Designing a minibinder against CcmA

This site on CcmA, a cell shape determination protein from Bacillota, poses a mixed chemical problem. Its strands and loops place aromatic and aliphatic side chains beside polar groups and exposed backbone. A binder has to cover the oily parts while replacing the hydrogen bonds that the polar parts would otherwise make with water.

The target sequence is: MSVRTITEDTVIDNICYDDLIVTSGANVTLKGTLYGNVDVKDNSHFQLNGIMRGNLFVSGSATAEITGSIFADEILDSGRLTIYGLVTSKSGPYHANMRPGAYVNMILH

The starting design is an 82-residue minibinder: HMTKEELEKKLDKIGKKINKIPKKRRKLGPDKPIRFYFYYDDDGDFYFHFESDDEDEKKMMIELFELVKEFFKALRELDKLL

Predicted complex (target, then binder):
Amino acid sequence: MSVRTITEDTVIDNICYDDLIVTSGANVTLKGTLYGNVDVKDNSHFQLNGIMRGNLFVSGSATAEITGSIFADEILDSGRLTIYGLVTSKSGPYHANMRPGAYVNMILH
Amino acid sequence: HMTKEELEKKLDKIGKKINKIPKKRRKLGPDKPIRFYFYYDDDGDFYFHFESDDEDEKKMMIELFELVKEFFKALRELDKLL
């Protein structure tokens, strides 16, 4: 596993095992499957249409939109996270803009 | 005994099925997000809890949870190969 810093608009439509840092105003669209964490910073946007297994961090100047599914241990939203799809995490509830049709859960032990 | 490539294809297939369920639900016009809870026991088995009086919602939630169980089962097998 490695960290991949993305500073330009990028579409990922394959299987990715990296942790992602989305920064420098980049628009990143994930259509494939990610096994790793995503950190969205610096006025960037993360669009999840596919599947991710990992943690999502959205900084105060950043945005994210989830039409696919996240299977997380932790989601930290200090920015604007909009959820249309499925979000699961151990921590909850999320402070996010949840749209009609979204599935949101919290794992209880 | 599945290979890494076979497991990756299986996870992709299951994930696509999972992603169709929220899309299908949005077409039916639900007013609010569904909150549900799932957990796993000491043996790693998944359990879920939700409440609904709507039979169409119940069917979609059961389908979704079965897919999520299969996804995590396949994911655990992939983790053994990584």

All structures and binding outcomes here are computed, and none is measured in an experiment. The binder meets the target with two helices, a loop and the strand that follows that loop. Every mutation is in the binder, and each trial is made from, and compared with, the best design so far.

Trial 1 makes p.Glu8Ile in the first helix, where the glutamate lies against target Ile15 and hydrogen-bonds to target Tyr17. From what the model says, the mutation likely has no effect on binding, and it is not kept. The isoleucine touches target Ile15, Tyr17 and Tyr35, so added nonpolar contact may roughly repay the lost hydrogen bond.

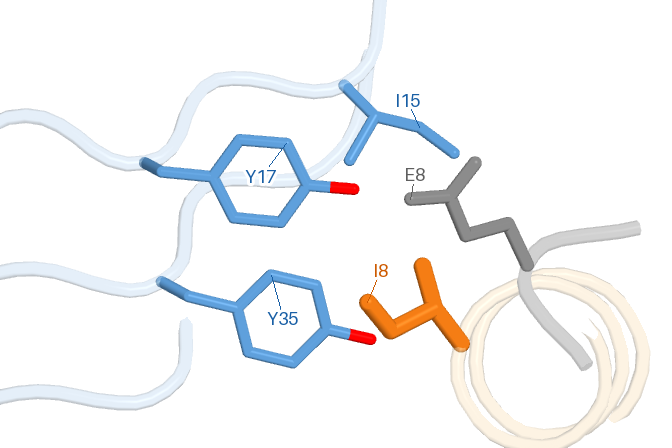
The site of p.Glu8Ile, with the old side chain gray, the new one orange, and target Ile15, Tyr17 and Tyr35 blue. Here and below, any dashes link polar atoms that lie close in one sampled model; some don't hold up in repeat predictions, and the text doesn't count them.

Trial 2 tests p.Arg25Glu further along that helix. The arginine rests on target Gly101 and Tyr103 and hydrogen-bonds to the glycine's backbone. Predicted affinity after the mutation is reduced, so Arg25 stays. The glutamate contacts only target Pro100. Its side chain cannot donate a hydrogen bond to a backbone carbonyl, which probably accounts for the loss.

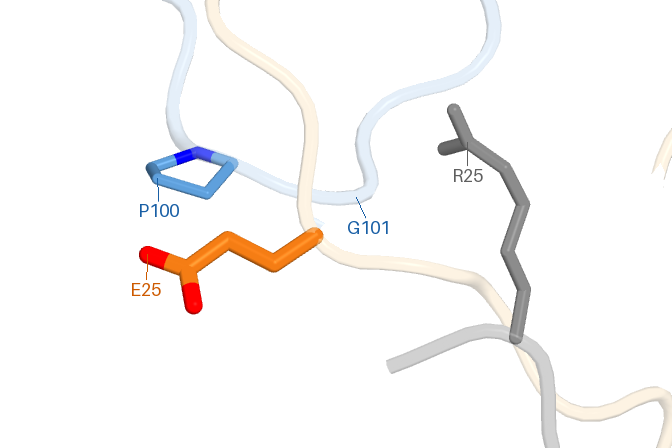
The site of p.Arg25Glu with target Pro100 and Gly101, the old binder laid onto the new pose.

Trial 3 makes p.Phe71Gln in the second helix, replacing a ring that sits against Ile51 and Phe71 of the target. The change leaves a far weaker predicted binder and is dropped. The model can no longer place the binder with confidence, suggesting that a polar amide is a poor partner for this hydrophobic patch.

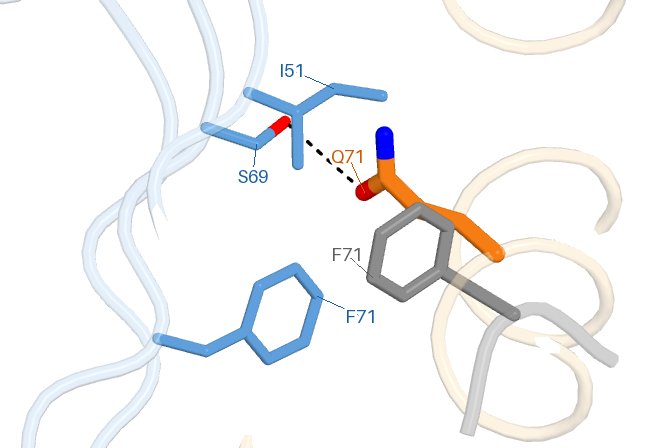
The site of p.Phe71Gln with target Ile51, Ser69 and Phe71.

Trial 4, p.Ile18Val, shortens a first-helix residue that only grazes target Ser69, Phe71 and Leu86. The prediction classes it as affinity-neutral, and Ile18 remains. Valine contacts target Leu86 and, being similarly branched and nonpolar, probably does much the same job.

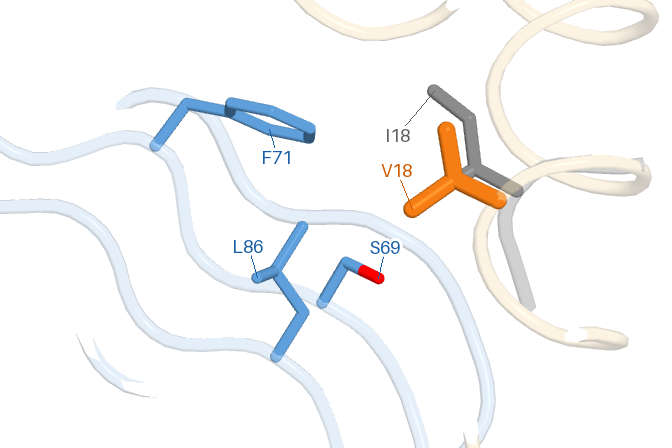
The site of p.Ile18Val with target Ser69, Phe71 and Leu86.

Trial 5 introduces p.Arg35Tyr in the binder's loop, where the arginine hardly reaches target Val104. According to the model, this likely enhances binding, and it is carried forward. The tyrosine lies against target Ile107, a nonpolar neighbor that may suit a ring better than a charge. The binder also shifts its pose, so the benefit need not be purely local.

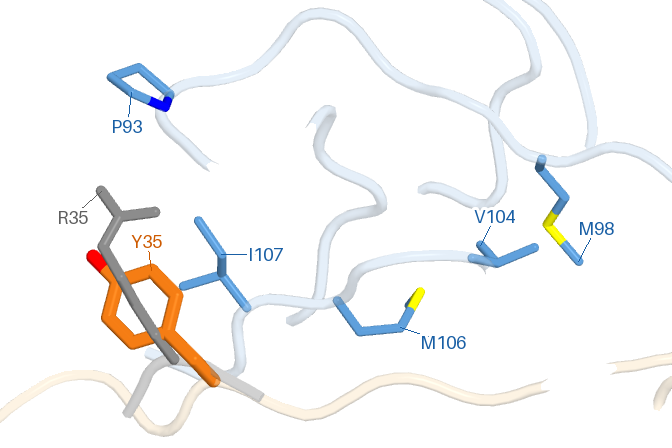
The site of p.Arg35Tyr with target Met98, Val104, Met106 and Ile107.

Trial 6 makes p.Val68Leu in the second helix, where the valine touches target Phe71. Computed affinity improves, and the mutation is kept. Leucine meets the same ring. Its longer reach may give a closer fit, and it is also generally better suited to a helix than valine.

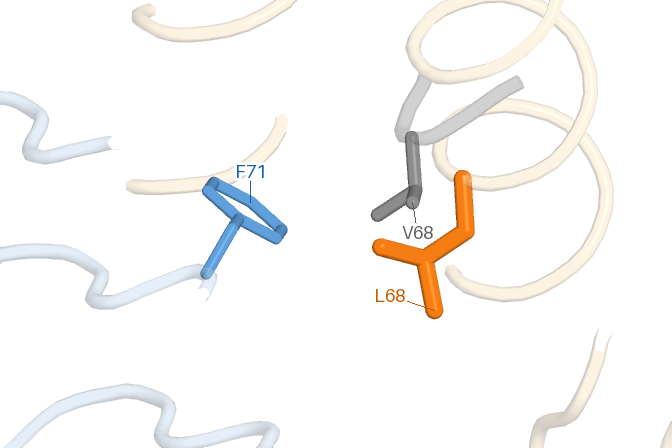
The site of p.Val68Leu with target Phe71.

Trial 7 combines p.Leu11Ile/p.Lys16Asn/p.Pro22Val/p.His49Asp. In the first helix, Leu11 contacts target Tyr35, Lys16 grazes target Ile51, and Pro22 sits on target Gly85 and Tyr103. His49, in the binder's second strand, has no lasting target contact. The set leaves a stronger predicted binder, and all four are adopted. Val22 keeps the proline's partners, Ile11 and Asn16 only brush the target, and Asp49 stays clear. Binder Asp12 gains a hydrogen bond to target Thr33, and binder Arg25 gains bonds to the backbone of target Pro100 and Gly101. Removing a proline may steady the helix, but no single mutation can be credited.

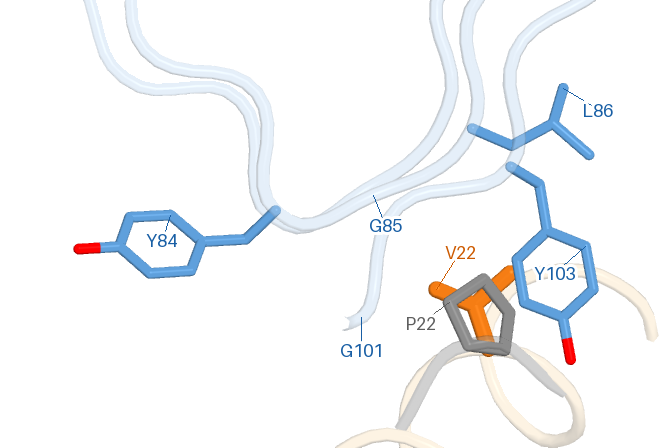
The site of p.Pro22Val with target Gly85, Leu86 and Tyr103.

Trial 8 pairs p.Asp31Glu/p.Ile34Leu in the loop. Asp31 skims target Pro100, while Ile34 leans on target Tyr103 and forms backbone hydrogen bonds with target Ala102 and Val104. The pair is predicted to be affinity-enhancing and joins the best design so far. Both new residues retain the old contacts. Nearby, binder Val22 reaches target Leu86, and binder Arg25 bonds to the backbone of target Ala102. The region may settle more snugly, though the two mutations' contributions cannot be separated.

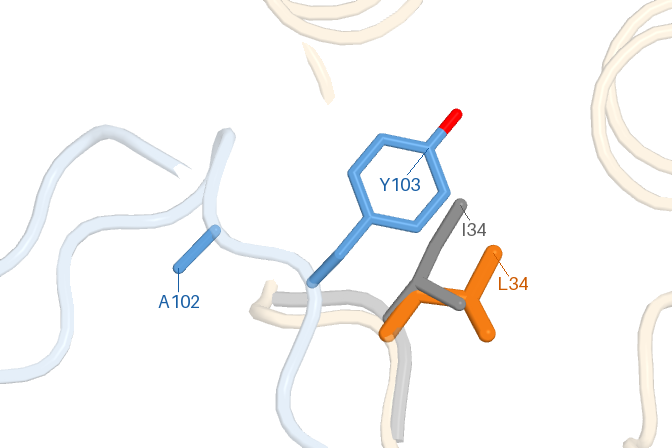
The site of p.Ile34Leu with target Ala102 and Tyr103.

Trial 9 makes p.Arg76Thr at a second-helix position with no persistent target contact. The model indicates that this likely diminishes binding, so Arg76 stays. Threonine does not engage the target either, and the contacts offer no clear explanation. Its weaker preference for helices is one possibility.

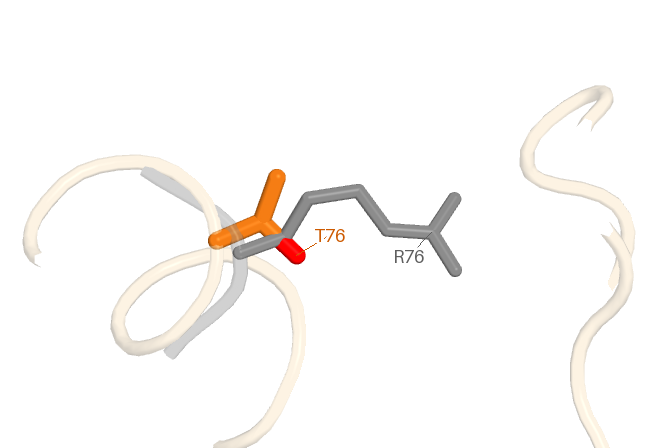
The site of p.Arg76Thr, with no target residue close enough to be drawn.

Trial 10 tests p.Phe36His in the loop. The phenylalanine lies across target Tyr103, Val104 and Asn105 and pairs its backbone with that valine's. Modelled affinity is greatly reduced, and the mutation is discarded. Histidine hydrogen-bonds to target Tyr103 and pairs with the backbone of target Val104 and Met106, but loses the packing. The added hydrogen bonds apparently cannot replace a large nonpolar ring.

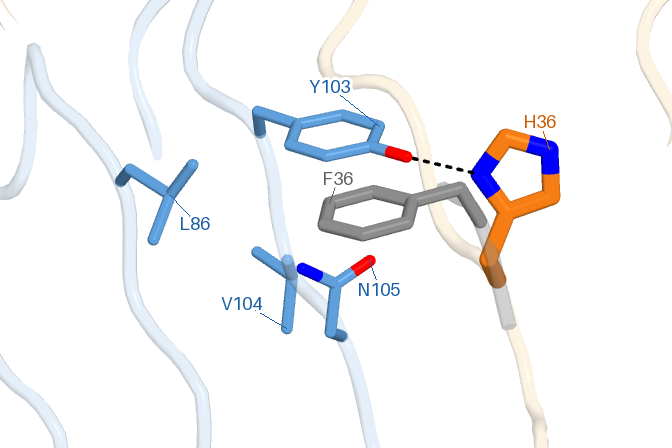
The site of p.Phe36His with target Leu86, Tyr103, Val104 and Asn105.

Trial 11 makes p.Leu34Pro, replacing the loop leucine that touches target Tyr103 and pairs with the backbone of target Ala102 and Val104. This leaves a much weaker binder in the prediction, so Leu34 is retained. Proline scarcely meets target Ala102 and Tyr103, and the backbone bonds disappear. With no amide hydrogen and a constrained backbone, it probably cannot sustain the pairing.

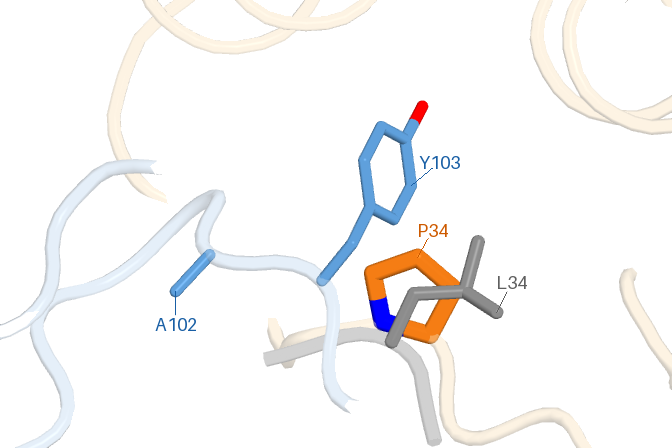
The site of p.Leu34Pro with target Ala102 and Tyr103.

Trial 12 combines p.Arg26Leu/p.Lys32Phe. Arg26, in the first helix, rests on target Tyr84, and Lys32, in the loop, brushes target Pro100. The computed verdict is strongly affinity-reducing, and neither is kept. Leu26 contacts target Gly101 instead, while Phe32 remains marginal. Losing the arginine's contact with an aromatic ring may be costly, as may an exposed phenylalanine, but the trial isolates neither.

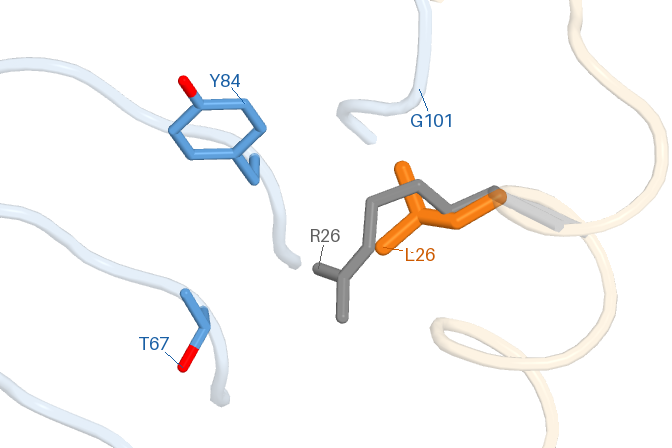
The site of p.Arg26Leu with target Thr67, Tyr84 and Gly101.

Trial 13, p.Phe36Leu, returns to the loop ring that covers target Tyr103, Val104 and Asn105. From what the model says, it likely diminishes binding by a large margin, and Phe36 stays. Leucine keeps the backbone pairing and still touches target Tyr103 and Asn105, but no longer packs against target Val104. Together with the histidine result, this suggests that the position needs phenylalanine's size and shape as well as its nonpolar character.

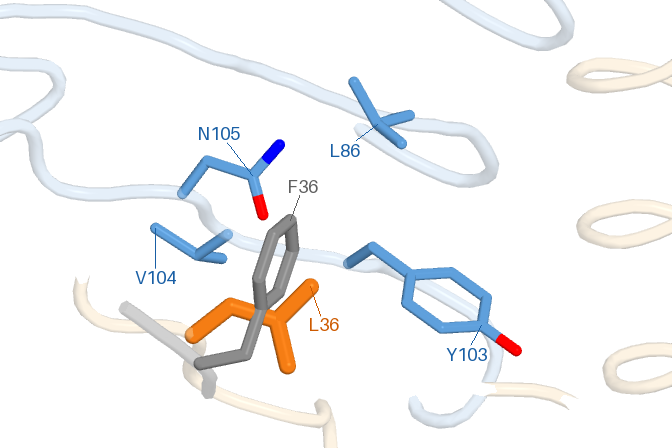
The site of p.Phe36Leu with target Leu86, Tyr103, Val104 and Asn105.

Trial 14 makes p.Asp12Tyr in the first helix, where the aspartate hydrogen-bonds to target Thr33. Expected affinity is reduced, so Asp12 remains. Tyrosine only skims target Thr33 and Ile51, apparently giving up a polar contact without gaining useful packing.

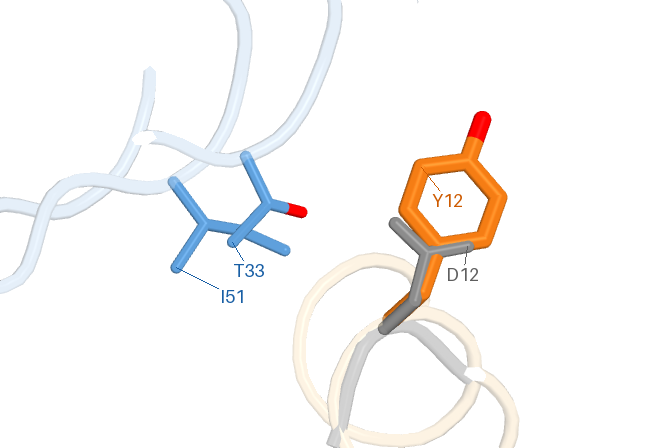
The site of p.Asp12Tyr with target Thr33 and Ile51.

Trial 15 combines p.Ile14His/p.Asn16Lys/p.Val22Ala/p.Tyr37Ile. In the first helix, Ile14 has no consistent target contact, Asn16 grazes target Ile51, and Val22 sits against target Gly85, Leu86 and Tyr103. Tyr37, in the binder's first strand, brushes target Asn105. The set leaves a weaker predicted binder and is not adopted. Ala22 holds only target Tyr103, and the other new residues touch little or nothing. The smaller alanine may underfill its space, although any of the four could contribute.

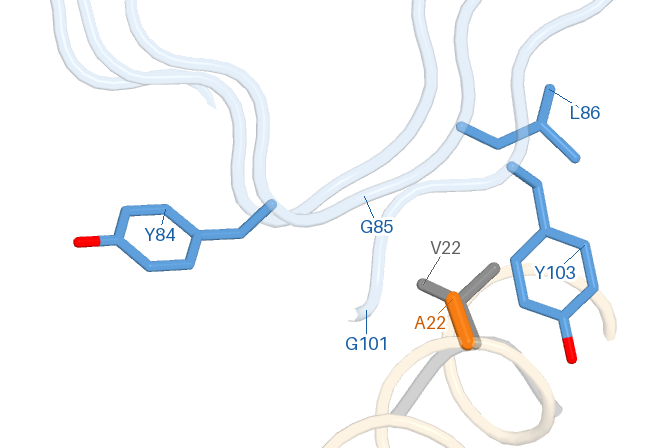
The site of p.Val22Ala with target Gly85, Leu86 and Tyr103.

Trial 16 tests p.Ile18Asp at the first-helix position lightly touching target Ser69, Phe71 and Leu86. The prediction marks it as strongly affinity-reducing, and Ile18 stays. No reliable bound arrangement emerges. Since valine is tolerated here, the likely problem is burying a charge beside nonpolar side chains.

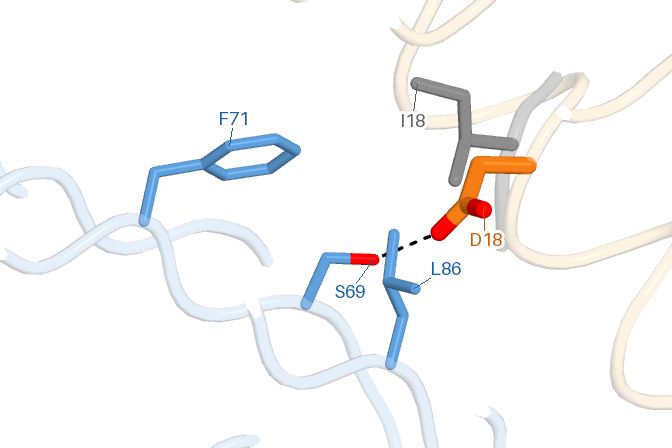
The site of p.Ile18Asp with target Ser69, Phe71 and Leu86.

The best design overall comes from trial 8 and carries p.Leu11Ile/p.Lys16Asn/p.Pro22Val/p.Asp31Glu/p.Ile34Leu/p.Arg35Tyr/p.His49Asp/p.Val68Leu. It is predicted to bind far better than the starting design, with a confidently modelled interface. Its sequence is: HMTKEELEKKIDKIGNKINKIVKKRRKLGPEKPLYFYFYYDDDGDFYFDFESDDEDEKKMMIELFELLKEFFKALRELDKLL

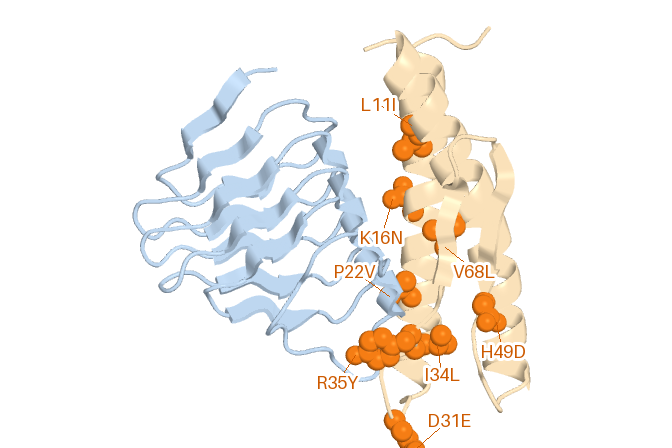
The whole final complex, with the target pale blue, the binder pale orange, and side chains that differ from the start as orange spheres.

The predictions favor a binder that covers two hydrophobic areas. Around target Ile51 and Phe71, they favor phenylalanine at binder position 71 and leucine at 68, with isoleucine or valine nearby at 18. Along target Ala102 to Asn105, they favor a loop that pairs backbone to backbone, carrying an aliphatic residue at binder position 34, tyrosine at 35 and phenylalanine at 36. Valine at binder position 22 fits beside target Leu86 and Tyr103, though its support comes only from combined mutations.

Around these areas, the predictions favor binder Arg25 for bonding to the target's loop backbone and binder Asp12 for bonding to target Thr33. They also favor keeping binder Arg76, for unclear reasons, and tentatively binder Arg26. The changes they disfavor most clearly are a charge at binder position 18, a polar replacement at 71, a smaller side chain at 36, and a proline at 34 that interrupts the backbone pairing.